Interviewer: The target is a flavodoxin-like domain-containing protein from Alteromonadaceae.

Target sequence: MSTRYSIIVGSMLGAAEYVADALAEVIREHNGQAEIHLEPALDDIPKDSVWVVCTSTHGAGDLPDNIQPFATSLENTDLSDISAYIVGLGDSSYDTFCFGAETMEGLLRKGGATLLEKPLHIDVLHHPIPEDEAVNWFRSRIRS

Starting minibinder: PLPEKVRRRLEEFVREERRMVEEYNDTGGEVLVLQRKEVKKLAEENGAPFKEVVREFLEGIKESRR

Predicted complex (target, then binder):
């Protein structure tokens, strides 16, 4: 049985897209189907897919602009049928380290979604190839 | 040790990262991640190990953060 994944990307400059591409490759290696959403819209994302939120942080701890409409759509949405993973990118030199991922975690939990694993926070100051860390973490959690 | 040409180019990348972080208000480390392509290319062009060149780059970035 092939599991469908929807990778939901928050990125101002495309760094989180590198992570999403690598995660999609892992999913396909395990006979899953992956679709990447670079301009995520709630209505376009199958609720019968496993969601993988992959987002950086912007400004004073804000979500990247491209994912903000999606996040707003979640505020009053029943997500009790949703299972999700969260991967956050951040820079530990800022007090706002991975606040984008924390915001998405709060929205998903408030909607009743099931987080399949503790959210991963990747510090790019120590992991400048963040997709390697994400793949290592995700591969051990995903089964074919 | 890394060749002086490589070290000087890395210093340029650090300065560019600082300017772009300010320009895009990037507090998520995205500019740093994007620059790894140029760091990888620099390593390849000079026959230097990518991980060593990246480590030197990151040390420069950390110093620039104060």
């Amino acid at each position: 049985m092939s599991t469908r994944y929807s990778i939901i990307v928050g990125s101002m400059l495309g760094a989180a897209e590198y992570v999403a591409d690598a995660l999609a490759e892992v999913i396909r290696e395990h006979n899953g189907q992956a679709e990447i959403h670079l301009e995520p819209a709630l209505d376009d994302i199958p609720k019968d897919s496993v969601w993988v939120v992959c987002t950086s942080t912007h400004g004073a701890g804000d979500l990247p602009d491209n994912i903000q409409p999606f996040a707003t759509s979640l505020e009053n949405t029943d997500l009790s049928d949703i299972s999700a993973y969260i991967v956050g990118l951040g820079d530990s030199s800022y007090d706002t380290f991975c606040f984008g991922a924390e915001t998405m975690e709060g929205l998903l939990r408030k909607g009743g979604a099931t987080l399949l694993e503790k959210p991963l926070h990747i510090d790019v100051l120590h992991h400048p190839i963040p997709e390697d860390e994400a793949v290592n973490w995700f591969r051990s959690r995903i089964r074919s | 040790p890394l060749p002086e040409k490589v070290r000087r180019r890395l210093e340029e990348f650090v300065r560019e990262e600082r300017r772009m972080v300010e320009e895009y208000n990037d507090t998520g480390g995205e500019v740093l991640v994007l620059q790894r392509k140029e760091v990888k290319k620099l390593a390849e062009e000079n026959g230097a190990p990518f991980k060593e060149v990246v480590r030197e780059f990151l040390e420069g970035i950390k110093e620039s953060r104060r």

Designer: All structures and effects here are a model's predictions, plausible but untested by experiment.

Interviewer: The first candidate alters the binder with E30->I + V33->E + F50->Y. What happens?

Designer: Predicted affinity decreases sharply. E30, in the binder's second helix, hydrogen-bonds to target S11, S56 and the backbone from M12 to A15. Isoleucine cannot, and only rests against L13. E33 trades nonpolar contact with target A15, V124 and P130 for a bond to Y18, Y50 nearly leaves target I129, and the binder shifts.

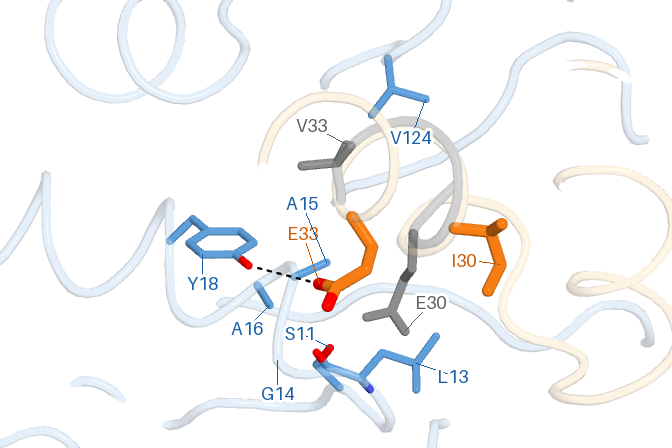
E30->I and V33->E near target S11, L13, A15 and Y18, with old side chains gray, new ones orange and target residues blue. The close-ups each come from a single predicted structure, whose polar contacts are dashed; the description keeps to bonds found in a majority of the models.

Interviewer: What about G28->S + E30->D?

Designer: The predicted effect is strongly negative. Loop residue 28 still bonds to target T57. Aspartate keeps the charge at 30 but loses the bonds to target S11, G14 and A15, suggesting that reach matters too, although the serine may contribute.

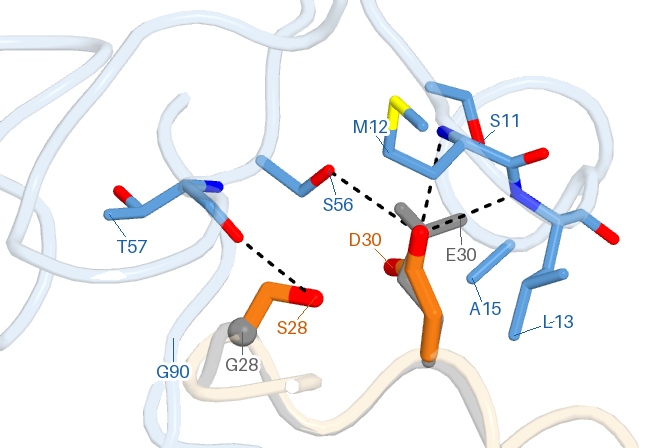
E30->D and G28->S beside target S11, M12, S56 and T57.

Interviewer: And N25->F + T27->S + E30->L?

Designer: This candidate is far less likely to bind, by the model, which finds no reliable placement for it. Binder N25 and T27 had anchored the loop at target H58 and G59. Losing E30's hydrogen bonds is a plausible cause, but there are no new contacts to interpret.

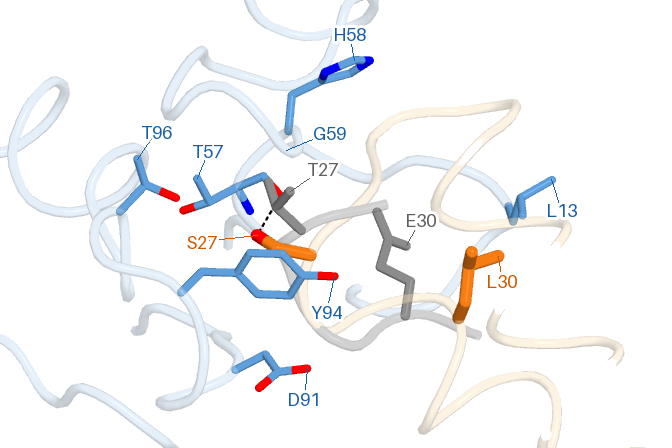
E30->L and T27->S with target L13, G59 and Y94.

Interviewer: How does Y24->F + E30->A + L58->P fare?

Designer: It is predicted to weaken binding greatly, and its position is again uncertain. Y24, in the first helix, had touched target L13. Alanine removes E30's carboxylate, while proline may distort the third helix where L58 met target L125 and P128.

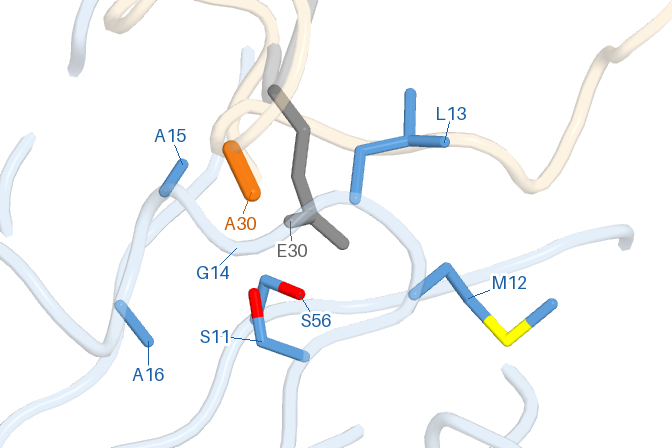
E30->A, overlaid on the earlier pose, beside target S11 to A16 and S56.

Interviewer: What does R36->M + F50->R + R65->F do?

Designer: Predicted affinity stays about level, so the starting design remains the running best. Binder positions 36 and 65 exchange salt bridges to target E131 and D91 for contact with P128 and L125, and R50 leaves target I129. Binder K37 picks up E131 and K40 reaches I129, which may compensate.

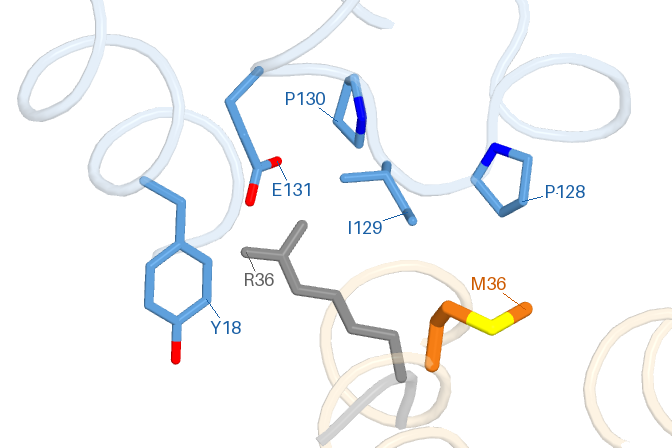
R36->M near target Y18, P128 and E131.

Interviewer: Next comes N25->D + L58->V + I61->V.

Designer: Predicted affinity increases, making this the running best. D25 keeps the backbone bond to target G59, though not the one to H58. In the third helix, V58 still meets target L125 and P128, and V61 grazes L125 as isoleucine did. These contacts don't explain the gain.

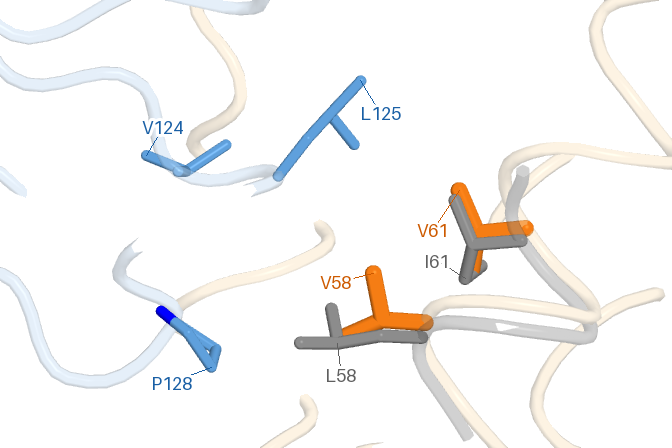
L58->V and I61->V facing target V124, L125 and P128.

Interviewer: From there, what about T27->Q + V58->I?

Designer: The predicted effect is negative. The longer Q27 swaps threonine's bond to target G59 for bonds to T57, A60, G61 and T96, while I58 loses target L125. That loss, or the cost of holding a flexible glutamine still, may outweigh the added bonds.

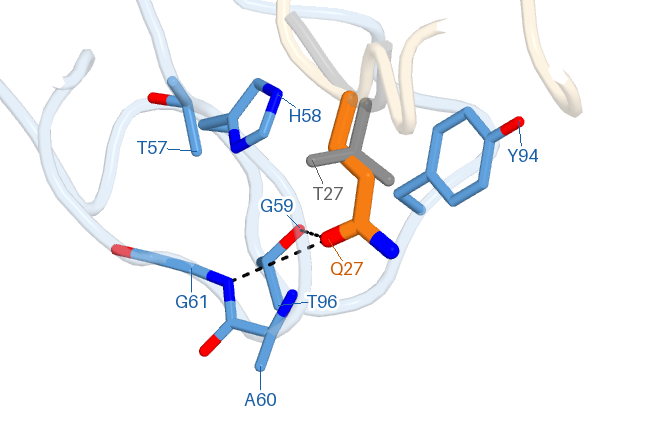
T27->Q among target T57 to G61, Y94 and T96.

Interviewer: And G28->L + K62->Y?

Designer: Predicted affinity decreases steeply, with no dependable bound arrangement. G28's backbone had bonded to target T57, and leucine may crowd that close approach. Tyrosine also adds bulk where K62, in the third helix, lay against target L125, so the cause stays open.

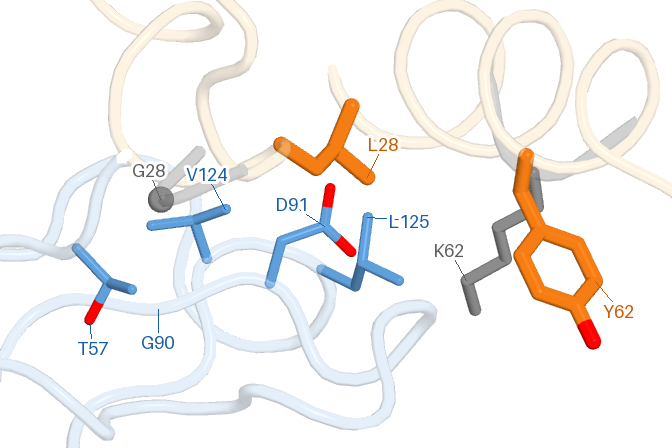
G28->L and K62->Y, overlaid on the earlier pose, near target T57 and L125.

Interviewer: What follows from T27->V + E30->L + L34->Q?

Designer: The candidate is predicted to bind much more weakly. V27 lacks the hydroxyl that bonded to target G59. L30 gives up the glutamate's network, and both it and Q34 only brush target L13. A new salt bridge from binder K51 to target D132 apparently cannot compensate.

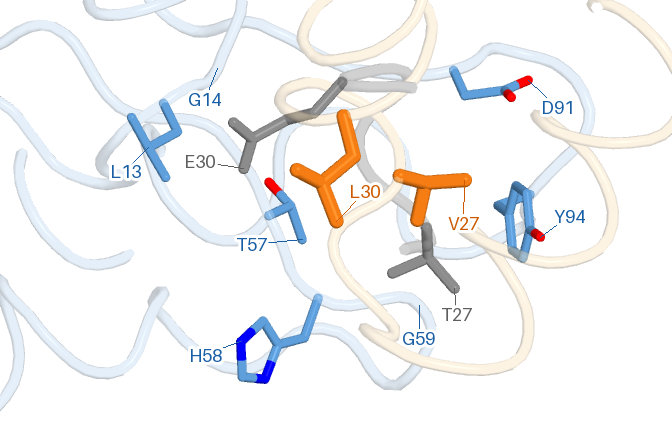
E30->L and T27->V near target L13, G59, D91 and Y94.

Interviewer: How about D25->L + L34->N + K62->T?

Designer: It is less likely to bind, by the model. L25 preserves the backbone bond to target G59. N34, in the second helix, replaces leucine's packing against target L13 and Y18 with a bond to L13's backbone, and T62 hardly reaches target L125. The lost packing may be responsible.

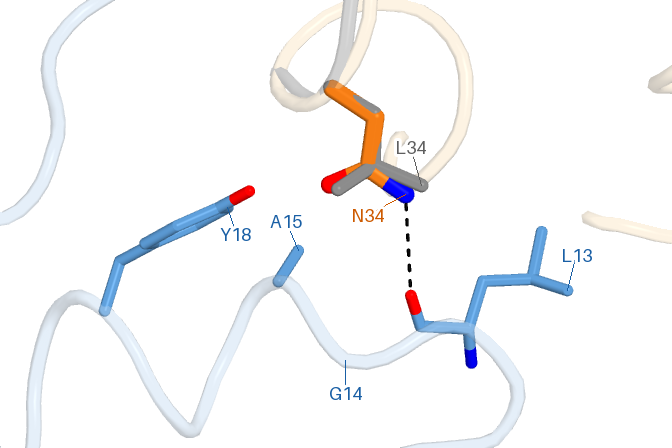
L34->N beside target L13, A15 and Y18.

Interviewer: And P1->S + K37->R + V54->I?

Designer: These substitutions are predicted to strengthen binding, and they join the running best. Binder residue 1 has no lasting contact either way. R37 meets target Y18 as lysine did, and I54 stays on target P128. The larger side chains may fit more snugly, but the partners are unchanged and the reason is unclear.

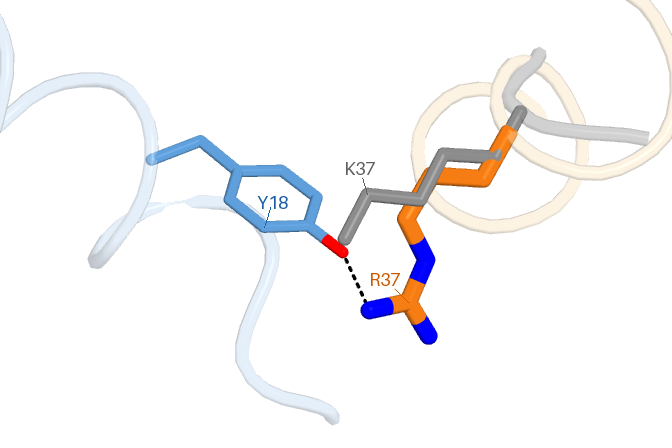
K37->R next to target Y18.

Interviewer: What happens with Y24->H + R36->A?

Designer: The candidate is predicted to bind more tightly and becomes the running best. H24 still touches target L13. A36 gives up target Y18, I129 and E131 and settles against P128. Binder R37 takes over the E131 salt bridge, losing its hydrogen bond to Y18, and binder L34 moves from target L13 and Y18 to A15. A smaller residue 36 may let the helix sit better, though histidine could also contribute.

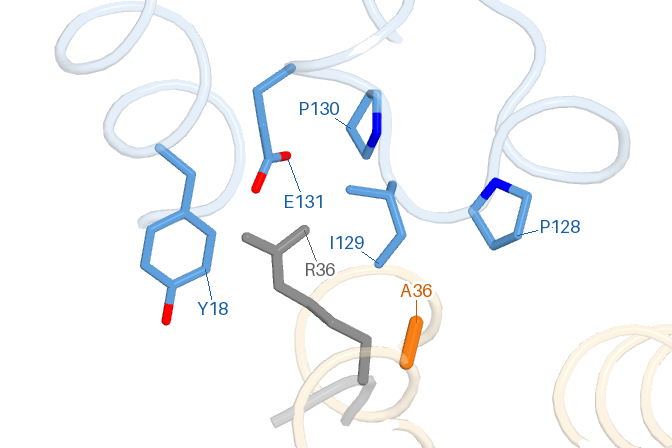
R36->A near target Y18, P128 and E131.

Interviewer: What about E30->Y + V33->Q?

Designer: Predicted affinity decreases. Y30 lies against target M12, L13 and H58 without reproducing the glutamate's hydrogen bonds. Q33 bonds to target A15's backbone but loses Y18 and V124, probably a poor trade on this largely nonpolar patch.

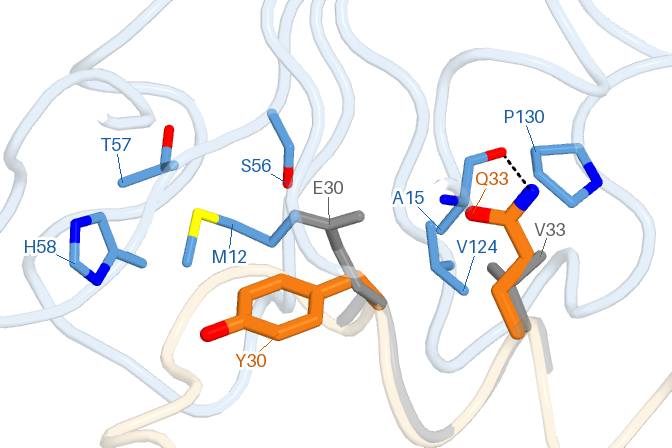
E30->Y and V33->Q near target M12, A15, H58 and P130.

Interviewer: And E30->V + V33->I?

Designer: This is predicted to weaken binding. I33 retains all of valine's partners, whereas V30 touches target M12, L13 and A15 without bonding to them. That points to position 30, where exposed backbone NH groups on the target would suit a carboxylate.

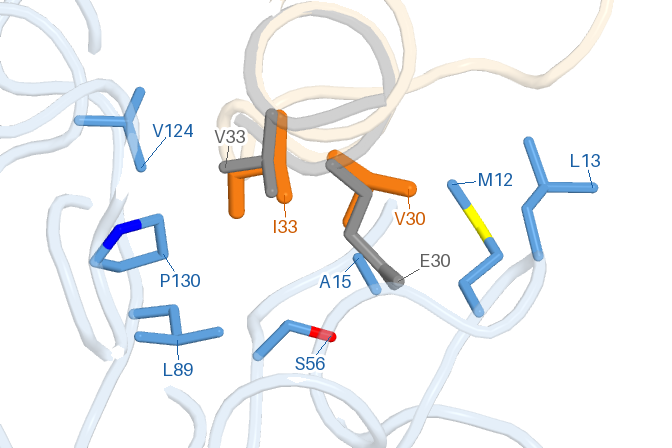
E30->V and V33->I with target M12, L13, A15 and V124.

Interviewer: How does G29->D + F50->E fare?

Designer: The predicted effect is negative. In the loop, D29 gains contact with target T57, L89, G90 and V124, but binder D25 and G28 lose their backbone bonds to target G59 and T57. The added side chain may displace the loop. E50 also abandons phenylalanine's contact with target I129.

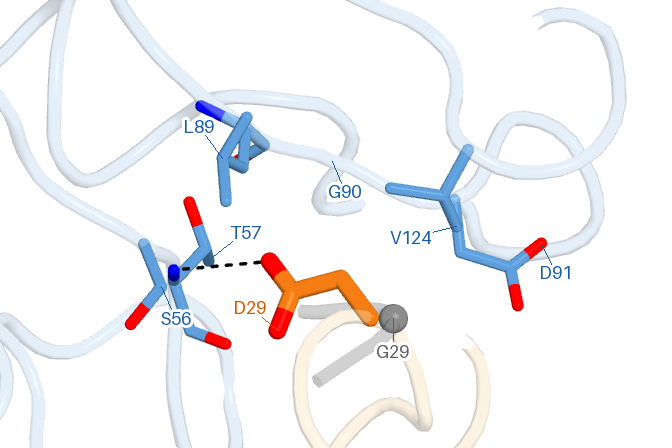
G29->D among target T57, L89, G90 and V124.

Interviewer: And H24->Y + L34->Q + K62->P?

Designer: The candidate is predicted to bind more weakly. Y24 keeps target L13, and Q34 exchanges packing on target A15 for bonds to L13 and Y18. P62 scarcely reaches target L125 and may bend the third helix, which would fit binder R65 losing its hydrogen bond to target S93.

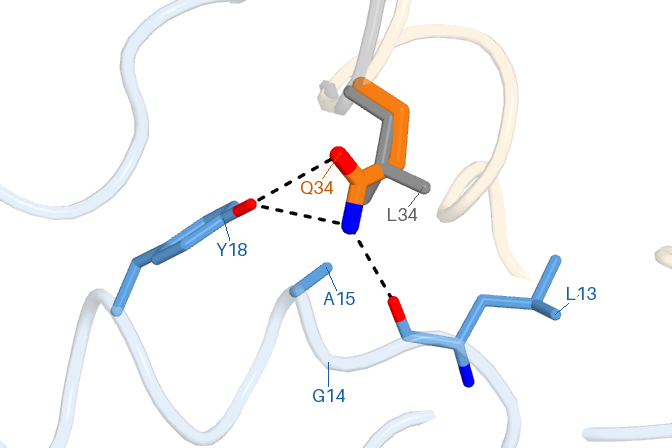
L34->Q beside target L13, A15 and Y18.

Interviewer: Which design comes out best overall?

Designer: The one carrying P1->S + Y24->H + N25->D + R36->A + K37->R + V54->I + L58->V + I61->V. It is predicted to bind far more tightly than the start, with a confidently modelled interface.

Final sequence: SLPEKVRRRLEEFVREERRMVEEHDDTGGEVLVLQAREVKKLAEENGAPFKEVIREFVEGVKESRR

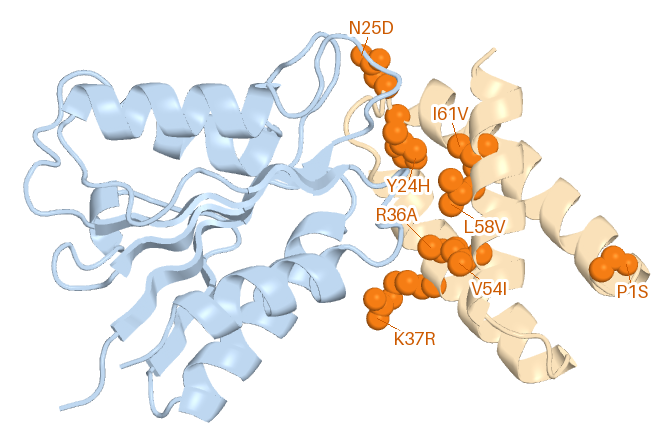
The final complex, with the target pale blue, the binder pale orange and side chains that differ from the start as orange spheres.

Interviewer: What does this target want from a binder?

Designer: The predictions favor glutamate at binder position 30, bonding to target S11, S56 and the M12 to A15 backbone. Every candidate replacing it fares worse, though all carry other substitutions. They also favor a compact loop, with T27, G28 and G29, whose backbone can pair with target T57 to G59.

Around that anchor, they favor nonpolar side chains: binder V33 and L34 at target A15, binder L32, A36, I54 and V58 around target P128, and binder F50 on target I129. At the edges, binder R37 pairs with target E131 and binder R65 with target D91, although R65 and F50 appear replaceable in one combination.

The predictions argue against bulk at 28 or 29, polar residues at 33 or 34, and proline in the third helix. Extra hydrogen bonds do not reliably help when existing packing or backbone pairing is lost.